# Fitting a minibinder to Cellulomonas ribonuclease VapC

A histidine stands out in the binding site on ribonuclease VapC from Cellulomonas. Its ring can both hydrogen-bond and lie against nonpolar groups, and our starting design, a helical minibinder of 93 residues, engages it in both ways.

Target sequence: MTTTDPLWLLDVNVLMALAHPSHVHHGAAHAWFATVTAFATTALTETGLLRLSMNPAVTGQQISPSAALGLLSAIRALPAHRSVSDGASLAAPAIISTPAGYKQVTDLHLVNLAATSDAVLVTFDSRLANALHPDDRRHVHVLSPVAP

Starting binder sequence: MEKEKLKNSLQLIKLYYKDQLKQMLENAKSEEERERIFRELKEKFQKAIERLVKAAEEGGKDAKEFVEKFEKIVEEFVKEFENFYEELKKKFK

Structure prediction before any mutation:
């Protein structure tokens, strides 16, 4: 079989779902992840994973900085992992969509980075995809919250 | 091919629970509390492994073969977790 799977750039919410068994989407994330041949992180999503993992309002438990770094290290050590350098800019974008306000800037940056890296941004957030110009939606893959 | 992807998921779940065990044992105040923590995390770990392996069995051909493979995988990961606990215990004197 010679199907070419895209490089899956994981949004922070997907990384959180994979890393934390208590996450509501944990099962769905891992069911999908079992099909993945290559996935990517970038500095921004890695930083988001660290910050959210240490926030007990998000995780429901105390996770130390060393434990959070351990989770990140484990993800980066997986054979399917690739690093994507973040050299993209919304000042010279590959995408058509523009931010409607300050709350969309990070999401749009990640979509633009995926587009410039020959990758597809993977997220549970359907609202992100719905807010994009239709021609940009090919750069995003929205995961179903239901495990098969 | 699905076995290779399942390996990544199993590895991530394994590392999560090993890190959680280490953190919780370091904060525990007694050997009794450490044993309770280990039993609770081992149960959660086993269930997580069982759930993932069960989801992957759809590719198999023989129910007996699936049961044997499933049990062996779960046993291997649970034994590794137990060995990790025994190694951590050495650090608490």
């Amino acid at each position: 079989m010679t199907t070419t799977d895209p490089l899956w750039l994981l949004d922070v919410n997907v990384l959180m779902a994979l890393a934390h068994p208590s996450h509501v989407h944990h099962g769905a994330a891992h069911a999908w992840f079992a099909t993945v041949t290559a996935f990517a992180t970038t500095a921004l999503t890695e930083t988001g994973l660290l910050r959210l993992s240490m926030n007990p309002a998000v995780t429901g438990q105390q996770i130390s900085p060393s434990a959070a770094l351990g989770l990140l290290s484990a993800i980066r050590a997986l054979p399917a992992h690739r690093s994507v350098s973040d050299g993209a800019s919304l000042a010279a974008p590959a995408i058509i969509s523009t931010p409607a306000g300050y709350k969309q800037v990070t999401d749009l940056h990640l979509v633009n980075l995926a587009a410039t890296s020959d990758a597809v941004l993977v997220t549970f957030d359907s609202r992100l995809a719905n807010a994009l110009h239709p021609d940009d939606r090919r750069h995003v893959h929205v995961l179903s919250p239901v495990a098969p | 091919m699905e076995k290779e992807k399942l390996k990544n998921s199993l590895q991530l779940i394994k590392l999560y629970y090993k890190d959680q065990l280490k953190q919780m044992l370091e904060n525990a105040k007694s050997e009794e509390e450490r044993e309770r923590i280990f039993r609770e995390l081992k149960e959660k770990f086993q269930k997580a492994i069982e759930r993932l392996v069960k989801a992957a069995e759809e590719g198999g051909k023989d129910a007996k073969e699936f049961v044997e493979k499933f049990e062996k995988i779960v046993e291997e990961f649970v034994k590794e977790f137990e060995n990790f606990y025994e190694e951590l215990k050495k650090k608490f004197k």

That histidine is target His30, met by Ser9, Leu12 and Ile13 on the binder's first helix. Further along this helix, Tyr16 and Gln20 hydrogen-bond to target Gln61. Each round makes one or more swaps in the incumbent, the best design so far. All structures and outcomes here come from computer prediction, with no laboratory measurement behind them.

## Round 1: K5N/Y17L

On the first helix, Lys5 rests against target Ala34, Thr35 and Thr37, and Tyr17 against target Pro21. The binder with K5N/Y17L is predicted to underperform the incumbent. The variant cannot be placed reliably, so its contacts offer no explanation.

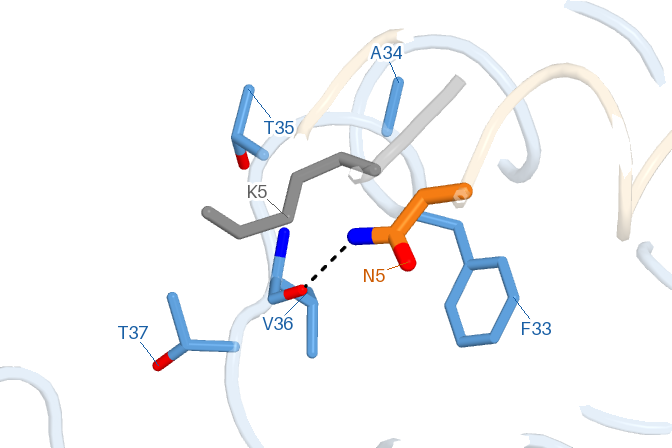
K5N beside target residues Phe33 to Thr37, with the old side chain gray, the new one orange and the target's residues blue. These views use one predicted model apiece and draw its polar contacts as dashes; the text follows the consensus of the predictions, so the two can differ.

## Round 2: L15A

Binder Leu15, on the first helix, leans on target Ala74. With L15A, the binder is expected to bind far more avidly, and it becomes the incumbent. Ala15 only grazes target Leu71 and Ala74, while binder Gln23 gains hydrogen bonds to target Ser64. The smaller side chain may let the helix settle into a better position.

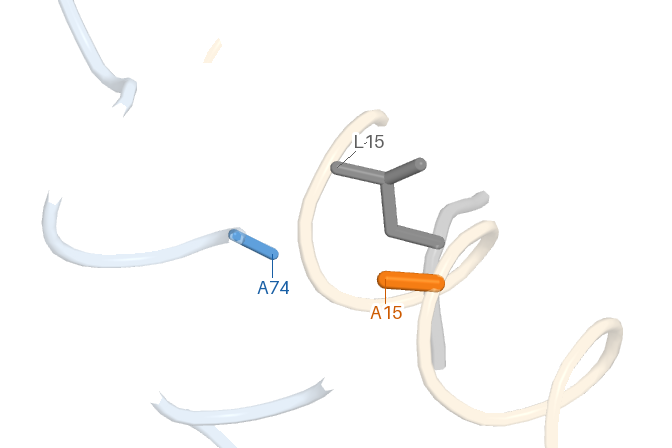
L15A beside target Ala74.

## Round 3: N8L/L12F

Binder Asn8 touches target Leu78, and one turn along, Leu12 sits among target His30, Ala74, Ile75 and Leu78. The prediction classes N8L/L12F as strongly affinity-reducing. No trustworthy binding arrangement emerges, and we cannot separate the two swaps.

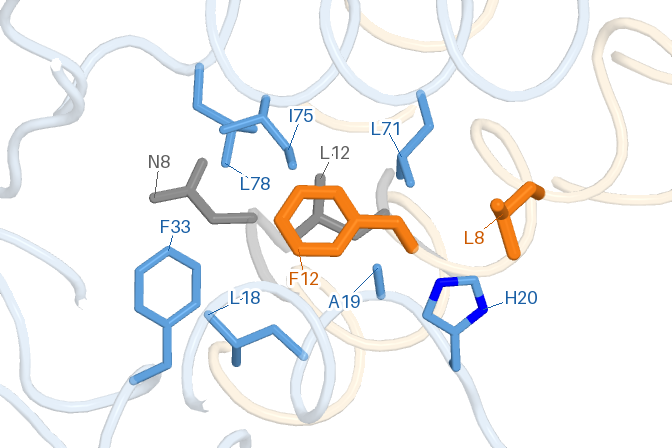
N8L and L12F among target Leu18, Phe33, Ile75 and Leu78.

## Round 4: L12F/R51K

Binder Leu12 again starts among target His30, Ala74, Ile75 and Leu78, while Arg51, on the second helix, skims target Pro21. The binder with L12F/R51K is modelled to fall far short of the incumbent.

Phe12 reaches a hydrophobic pocket that includes target Leu18, Ala19, Phe33 and Phe39. However, binder Gln20 and Gln23 lose hydrogen bonds to target Gln61 and the Gln62 backbone, respectively. In this setting, housing the ring may disturb contacts further along the helix.

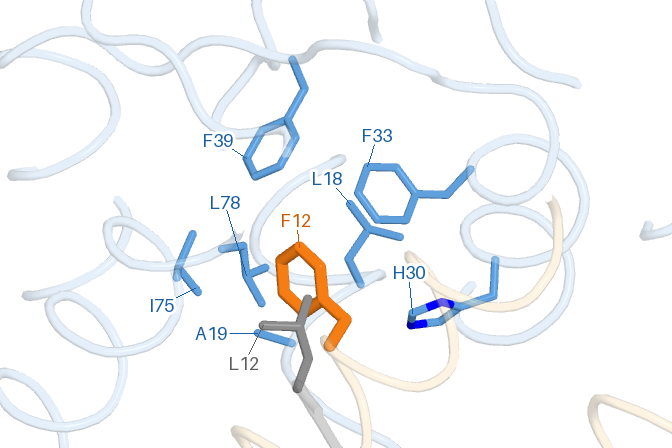
L12F among target Leu18, Ala19, His30, Phe33 and Phe39.

## Round 5: I13A/Q20P

Binder Ile13 brushes target His26, and Gln20 hydrogen-bonds to target Gln61. With I13A/Q20P, binding is expected to be much less avid. Neither new residue keeps a steady contact, and the binder shifts on the target. Proline lacks the backbone NH that a helix uses for hydrogen bonding, making it a plausible but unproven cause.

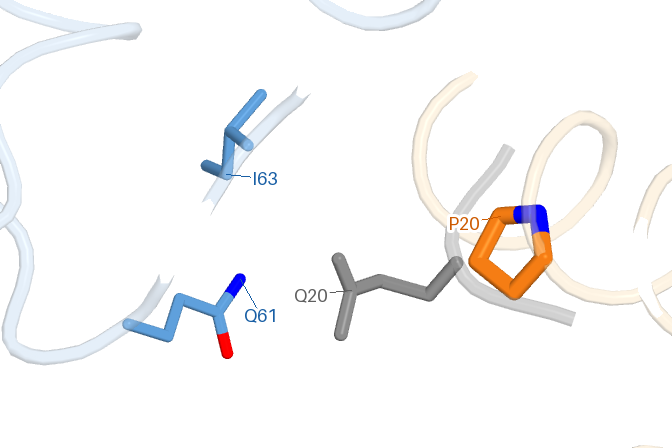
Q20P near target Gln61 and Ile63.

## Round 6: L12F/K14Y/D19Q/Q20M

On the first helix, Leu12 contacts target His30, Ala74, Ile75 and Leu78, and Lys14 has no regular partner. Binder Asp19 meets target Ala67, and Gln20 bonds to target Gln61. The combination is computed to be affinity-enhancing and becomes the incumbent.

Phe12 fills the hydrophobic pocket, Gln19 lies against target Gly70 and Leu71, and Met20 against target Ile63, while Tyr14 stays unengaged. L12F featured in two large setbacks, so context matters: perhaps the new residues at 19 and 20 suit the helix position that the ring imposes.

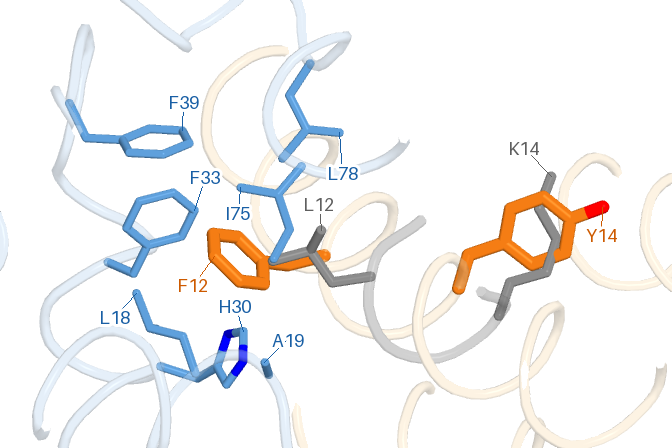
L12F and K14Y, with target Leu18, His30, Phe33, Phe39 and Ile75.

## Round 7: N8T/F12Y/M20V/Q23E

Binder Asn8 touches target Phe33, Phe12 occupies the pocket, and Met20 meets target Ile63. Binder Gln23 hydrogen-bonds to target Gln62 and Ser64. The variant is predicted to underperform the incumbent by a wide margin.

Tyr12 bonds to the backbone of target Leu15, but binder Ser9 loses its bond to target His30. Val20 moves to target Gln61, and Glu23 holds target Ser64 but not Gln62. Burying a hydroxyl in a greasy pocket may cost more than its bond repays.

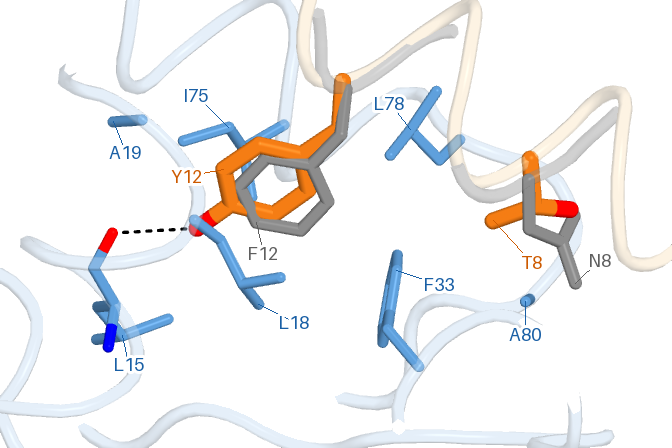
F12Y and N8T among target Leu15, Leu18, Phe33 and Leu78.

## Round 8: A55I

Ala55, on the binder's second helix, has no lasting contact with the target. With A55I, the binder is expected to bind about as avidly as the incumbent, which stays. Ile55 reaches target Ala31, apparently too modest an addition to matter alone.

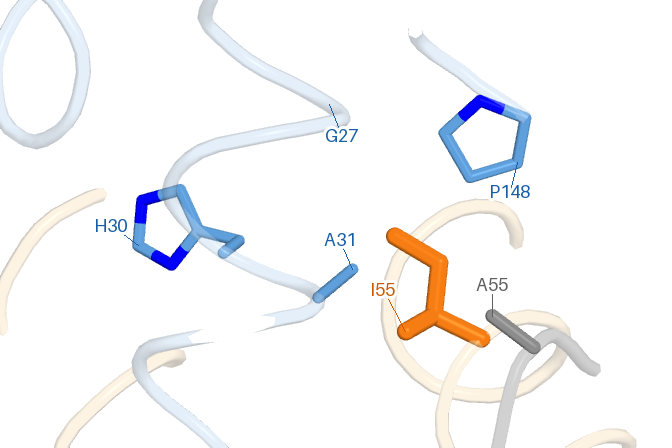
A55I near target Gly27, His30 and Ala31.

## Round 9: Y17L

Binder Tyr17 lies against target Pro21. On its own, Y17L is predicted to reduce affinity. Leu17 finds no steady partner. Aromatic rings stack well on proline, and losing that contact probably explains the decline.

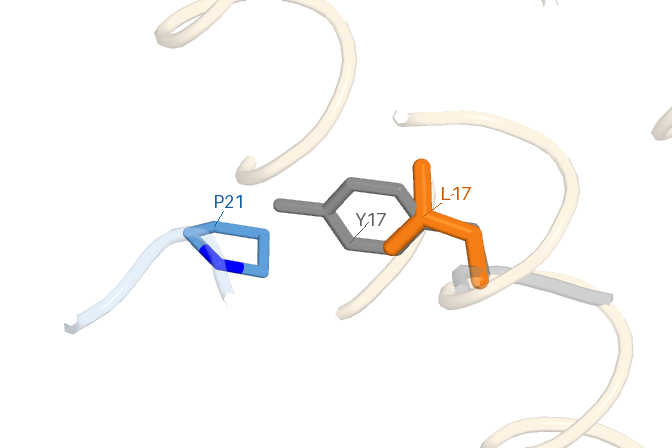
Y17L beside target Pro21.

## Round 10: L6M/I13V/A15L/Y16K

Binder Leu6 has no steady partner, Ile13 touches target His30, and Ala15 grazes target Leu71 and Ala74. Binder Tyr16 covers target His20 and Pro21 and bonds to Gln61. The variant is modelled to trail far behind the incumbent.

Lys16 keeps the bond, and binder Leu15 presses on target Ala74, Ile75 and Leu78, but binder Gln19 and Met20 lose their packing. Bulk at 15 may prop the helix away, consistent with round 2, though the other swaps could contribute.

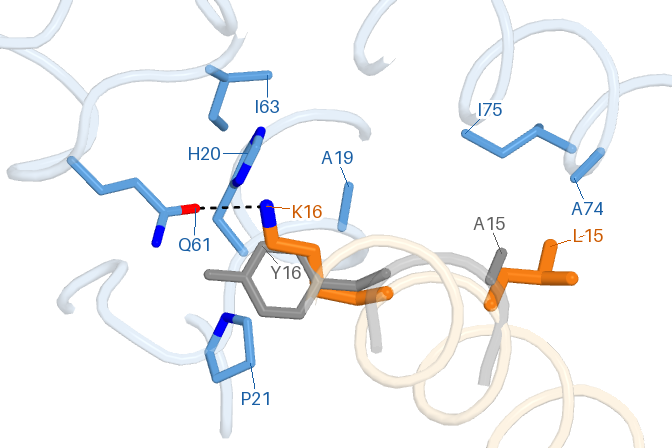
Y16K and A15L near target His20, Pro21, Gln61 and Ala74.

## Round 11: A48D/A55I

Neither Ala48 nor Ala55, both on the second helix, steadily touches the target. The binder with A48D/A55I is predicted to outbind the incumbent and replaces it. Asp48 hydrogen-bonds to target His26, and Ile55 rests on target Gly27 and Ala31. Since A55I alone changes little, the carboxylate's pairing with histidine probably makes the difference, possibly helped by Ile55.

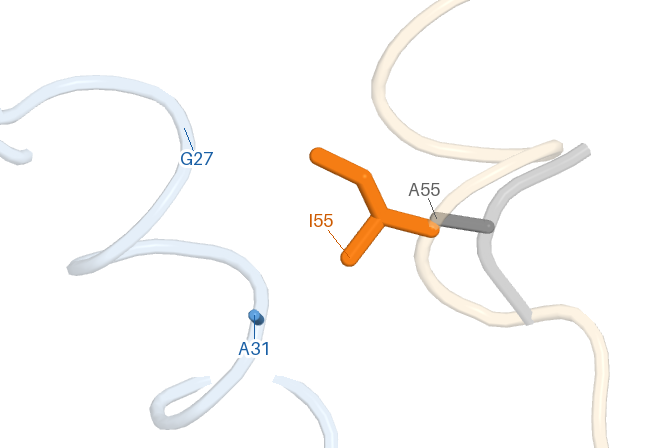
A55I beside target Gly27 and Ala31.

## Round 12: Y16F/V74G

Binder Tyr16 contacts target His20 and Pro21 and bonds to Gln61, while Val74, on the third helix, has no steady target contact. The variant is expected to bind about as avidly as the incumbent and is not kept. Phe16 touches the same residues without the hydrogen bond, suggesting that the hydroxyl is dispensable.

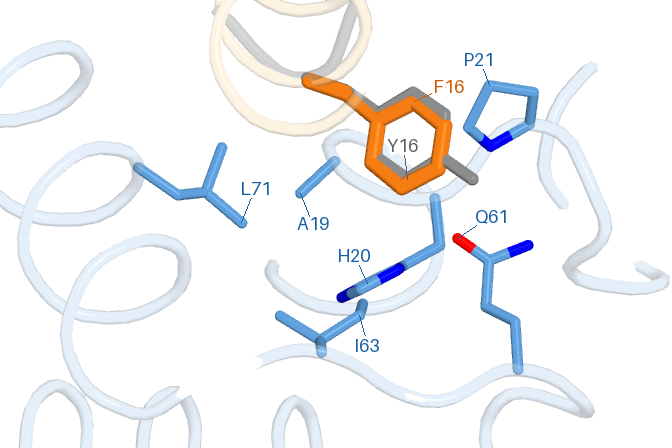
Y16F near target His20, Pro21 and Gln61.

## Round 13: I13H

Binder Ile13 sits against target His30. The computed verdict on I13H is affinity-reducing. His13 turns to target Pro21 and His26 and hydrogen-bonds to the latter, while binder Asp48 loses its own bond there. The new residue seems to compete for a partner already served.

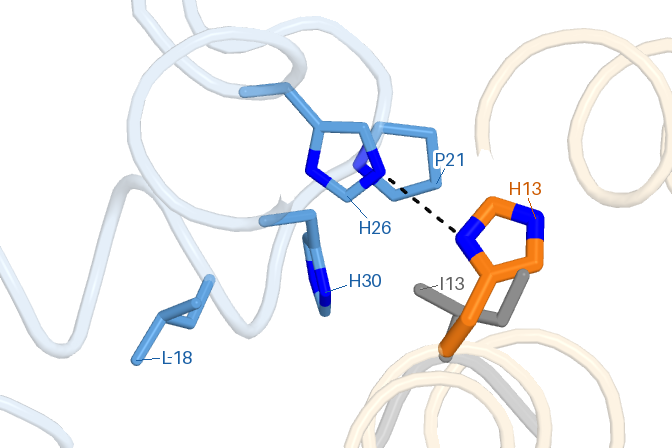
I13H among target Leu18, Pro21, His26 and His30.

## Round 14: F12Y/Q19N/Q23I/D48E

Binder Phe12 fills the pocket, and Gln19 lies along target Ala67, Gly70 and Leu71. Binder Gln23 bonds to target Gln62 and Ser64, and Asp48 to target His26. The variant is predicted to underperform the incumbent severely.

Tyr12 again bonds to the target Leu15 backbone, Asn19 bonds to that of target Ala67, and Glu48 keeps target His26. The Ile23 side chain cannot hydrogen-bond, and this loss or the buried hydroxyl could be responsible.

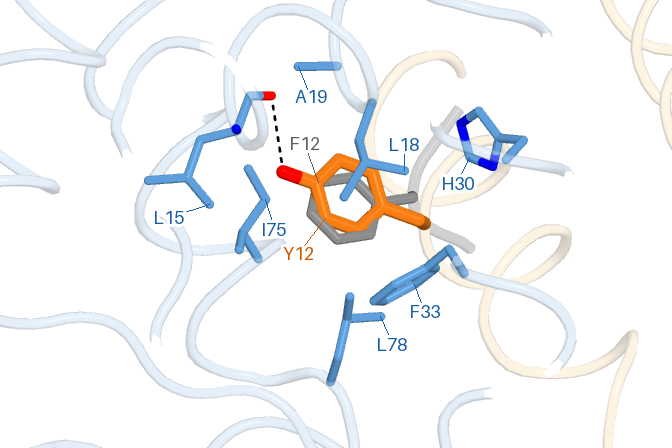
F12Y among target Leu15, Leu18, His30 and Phe33.

## Round 15: Q11A/Y16W/R51I/L52Y

Binder Gln11 touches target Leu78, and Tyr16 meets target His20, Pro21 and Gln61. On the second helix, Arg51 skims target His26 and Gly27, and Leu52 contacts target His30. The variant is expected to bind about as avidly as the incumbent, which stays.

Trp16 still covers target His20 and Pro21, Ile51 meets target Gly27, and Ala11 nearly lets go. Tyr52 gains a bond to target His30 as binder Ser9 loses one. Gains and losses may cancel.

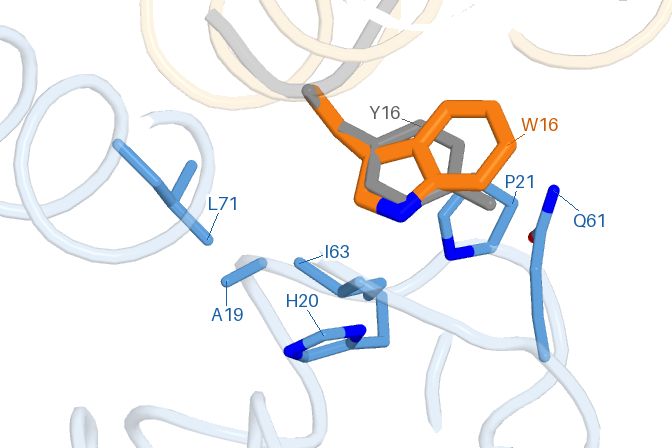
Y16W near target His20, Pro21 and Gln61.

## Round 16: F12W/Q19L/Q23Y/L52H

Binder Phe12 sits in the pocket, Gln19 along target Ala67, Gly70 and Leu71, and Leu52 on target His30. Binder Gln23 bonds to target Gln62 and Serine 64. The prediction classes this set as sharply affinity-reducing.

Trp12 reaches further, to target Leu10 and Leu15, but binder Asn8, Gln11 and Tyr16 each lose contacts. Leu19 and His52 retain the old partners, whereas Tyr23 gives up target Ser64. An oversized ring may be displacing the helix, although no swap is isolated.

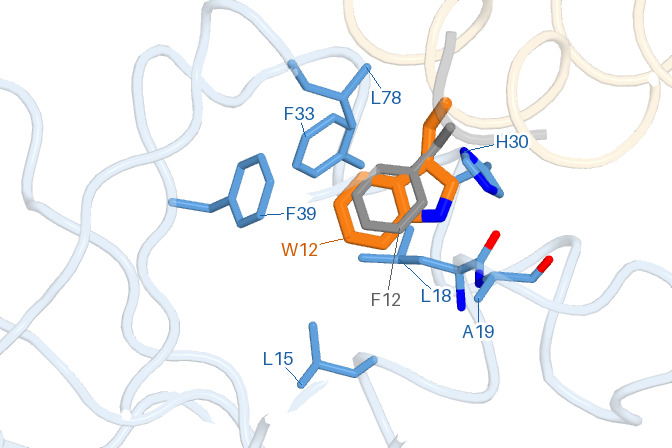
F12W among target Leu15, Leu18, Phe33 and Phe39.

## Round 17: M1V/S9V/F12V/Y17L

Met1, at the binder's tip, touches target Ala34, and Ser9 bonds to target His30. Binder Phe12 fills the pocket, and Tyr17 meets target Pro21. The variant is predicted roughly to match the incumbent and is not adopted.

Val12 retains target Leu18, His30 and Phe33, Val9 nestles against target His30, Phe33 and Ala34, and Leu17 again disengages. New packing at 9 may offset the losses, as may a fresh bond from binder Arg51 to the target Pro21 backbone.

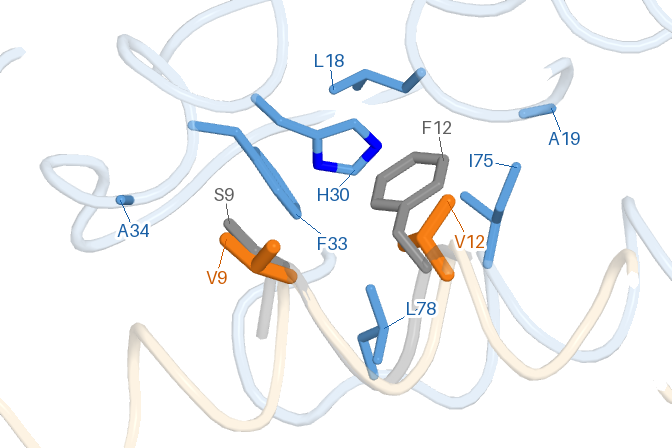
F12V and S9V among target Leu18, His30, Phe33 and Ala34.

## The resulting design

The best design comes from round 11 and carries L12F/K14Y/L15A/D19Q/Q20M/A48D/A55I. It is predicted to bind far better than the start, with a confidently modelled interface.

Final binder sequence: MEKEKLKNSLQFIYAYYKQMLKQMLENAKSEEERERIFRELKEKFQKDIERLVKIAEEGGKDAKEFVEKFEKIVEEFVKEFENFYEELKKKFK

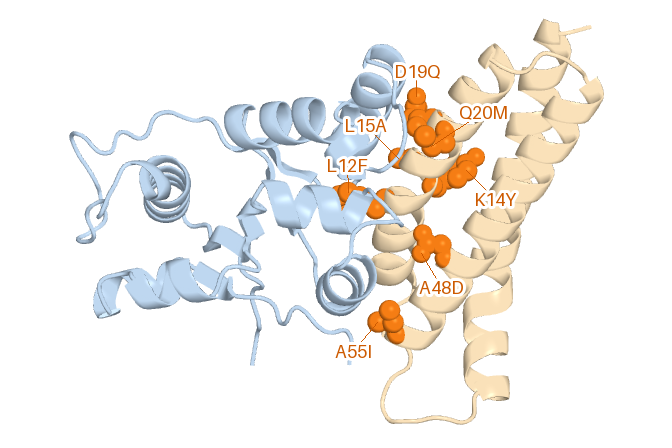
The final complex, with the target pale blue, the binder pale orange and side chains that differ from the start as orange spheres.

## What VapC wants from a binder

The predictions favor a first helix that carries most of the interface, with a small residue at binder position 15, opposite target Ala74. Position 12 suits a nonpolar side chain facing target Leu18 and Phe33. Phenylalanine and valine each serve in suitable company, whereas tyrosine and tryptophan appear only in much poorer designs. Those designs also all replace binder Gln23, so the cautious choice is to avoid both rings and keep that glutamine's bonds to target Gln62 and Ser64.

Around target Pro21, the predictions accept several aromatics at binder position 16 and favor tyrosine over leucine at 17, unless other changes compensate. Binder Gln19 and Met20 add packing, though their benefit is seen only as part of a group.

Finally, the predictions favor Ile13 against target His30 and a second helix that offers Asp48 to target His26, with Ile55 alongside. They argue against a competing histidine at binder position 13 and, less directly, against proline within the first helix.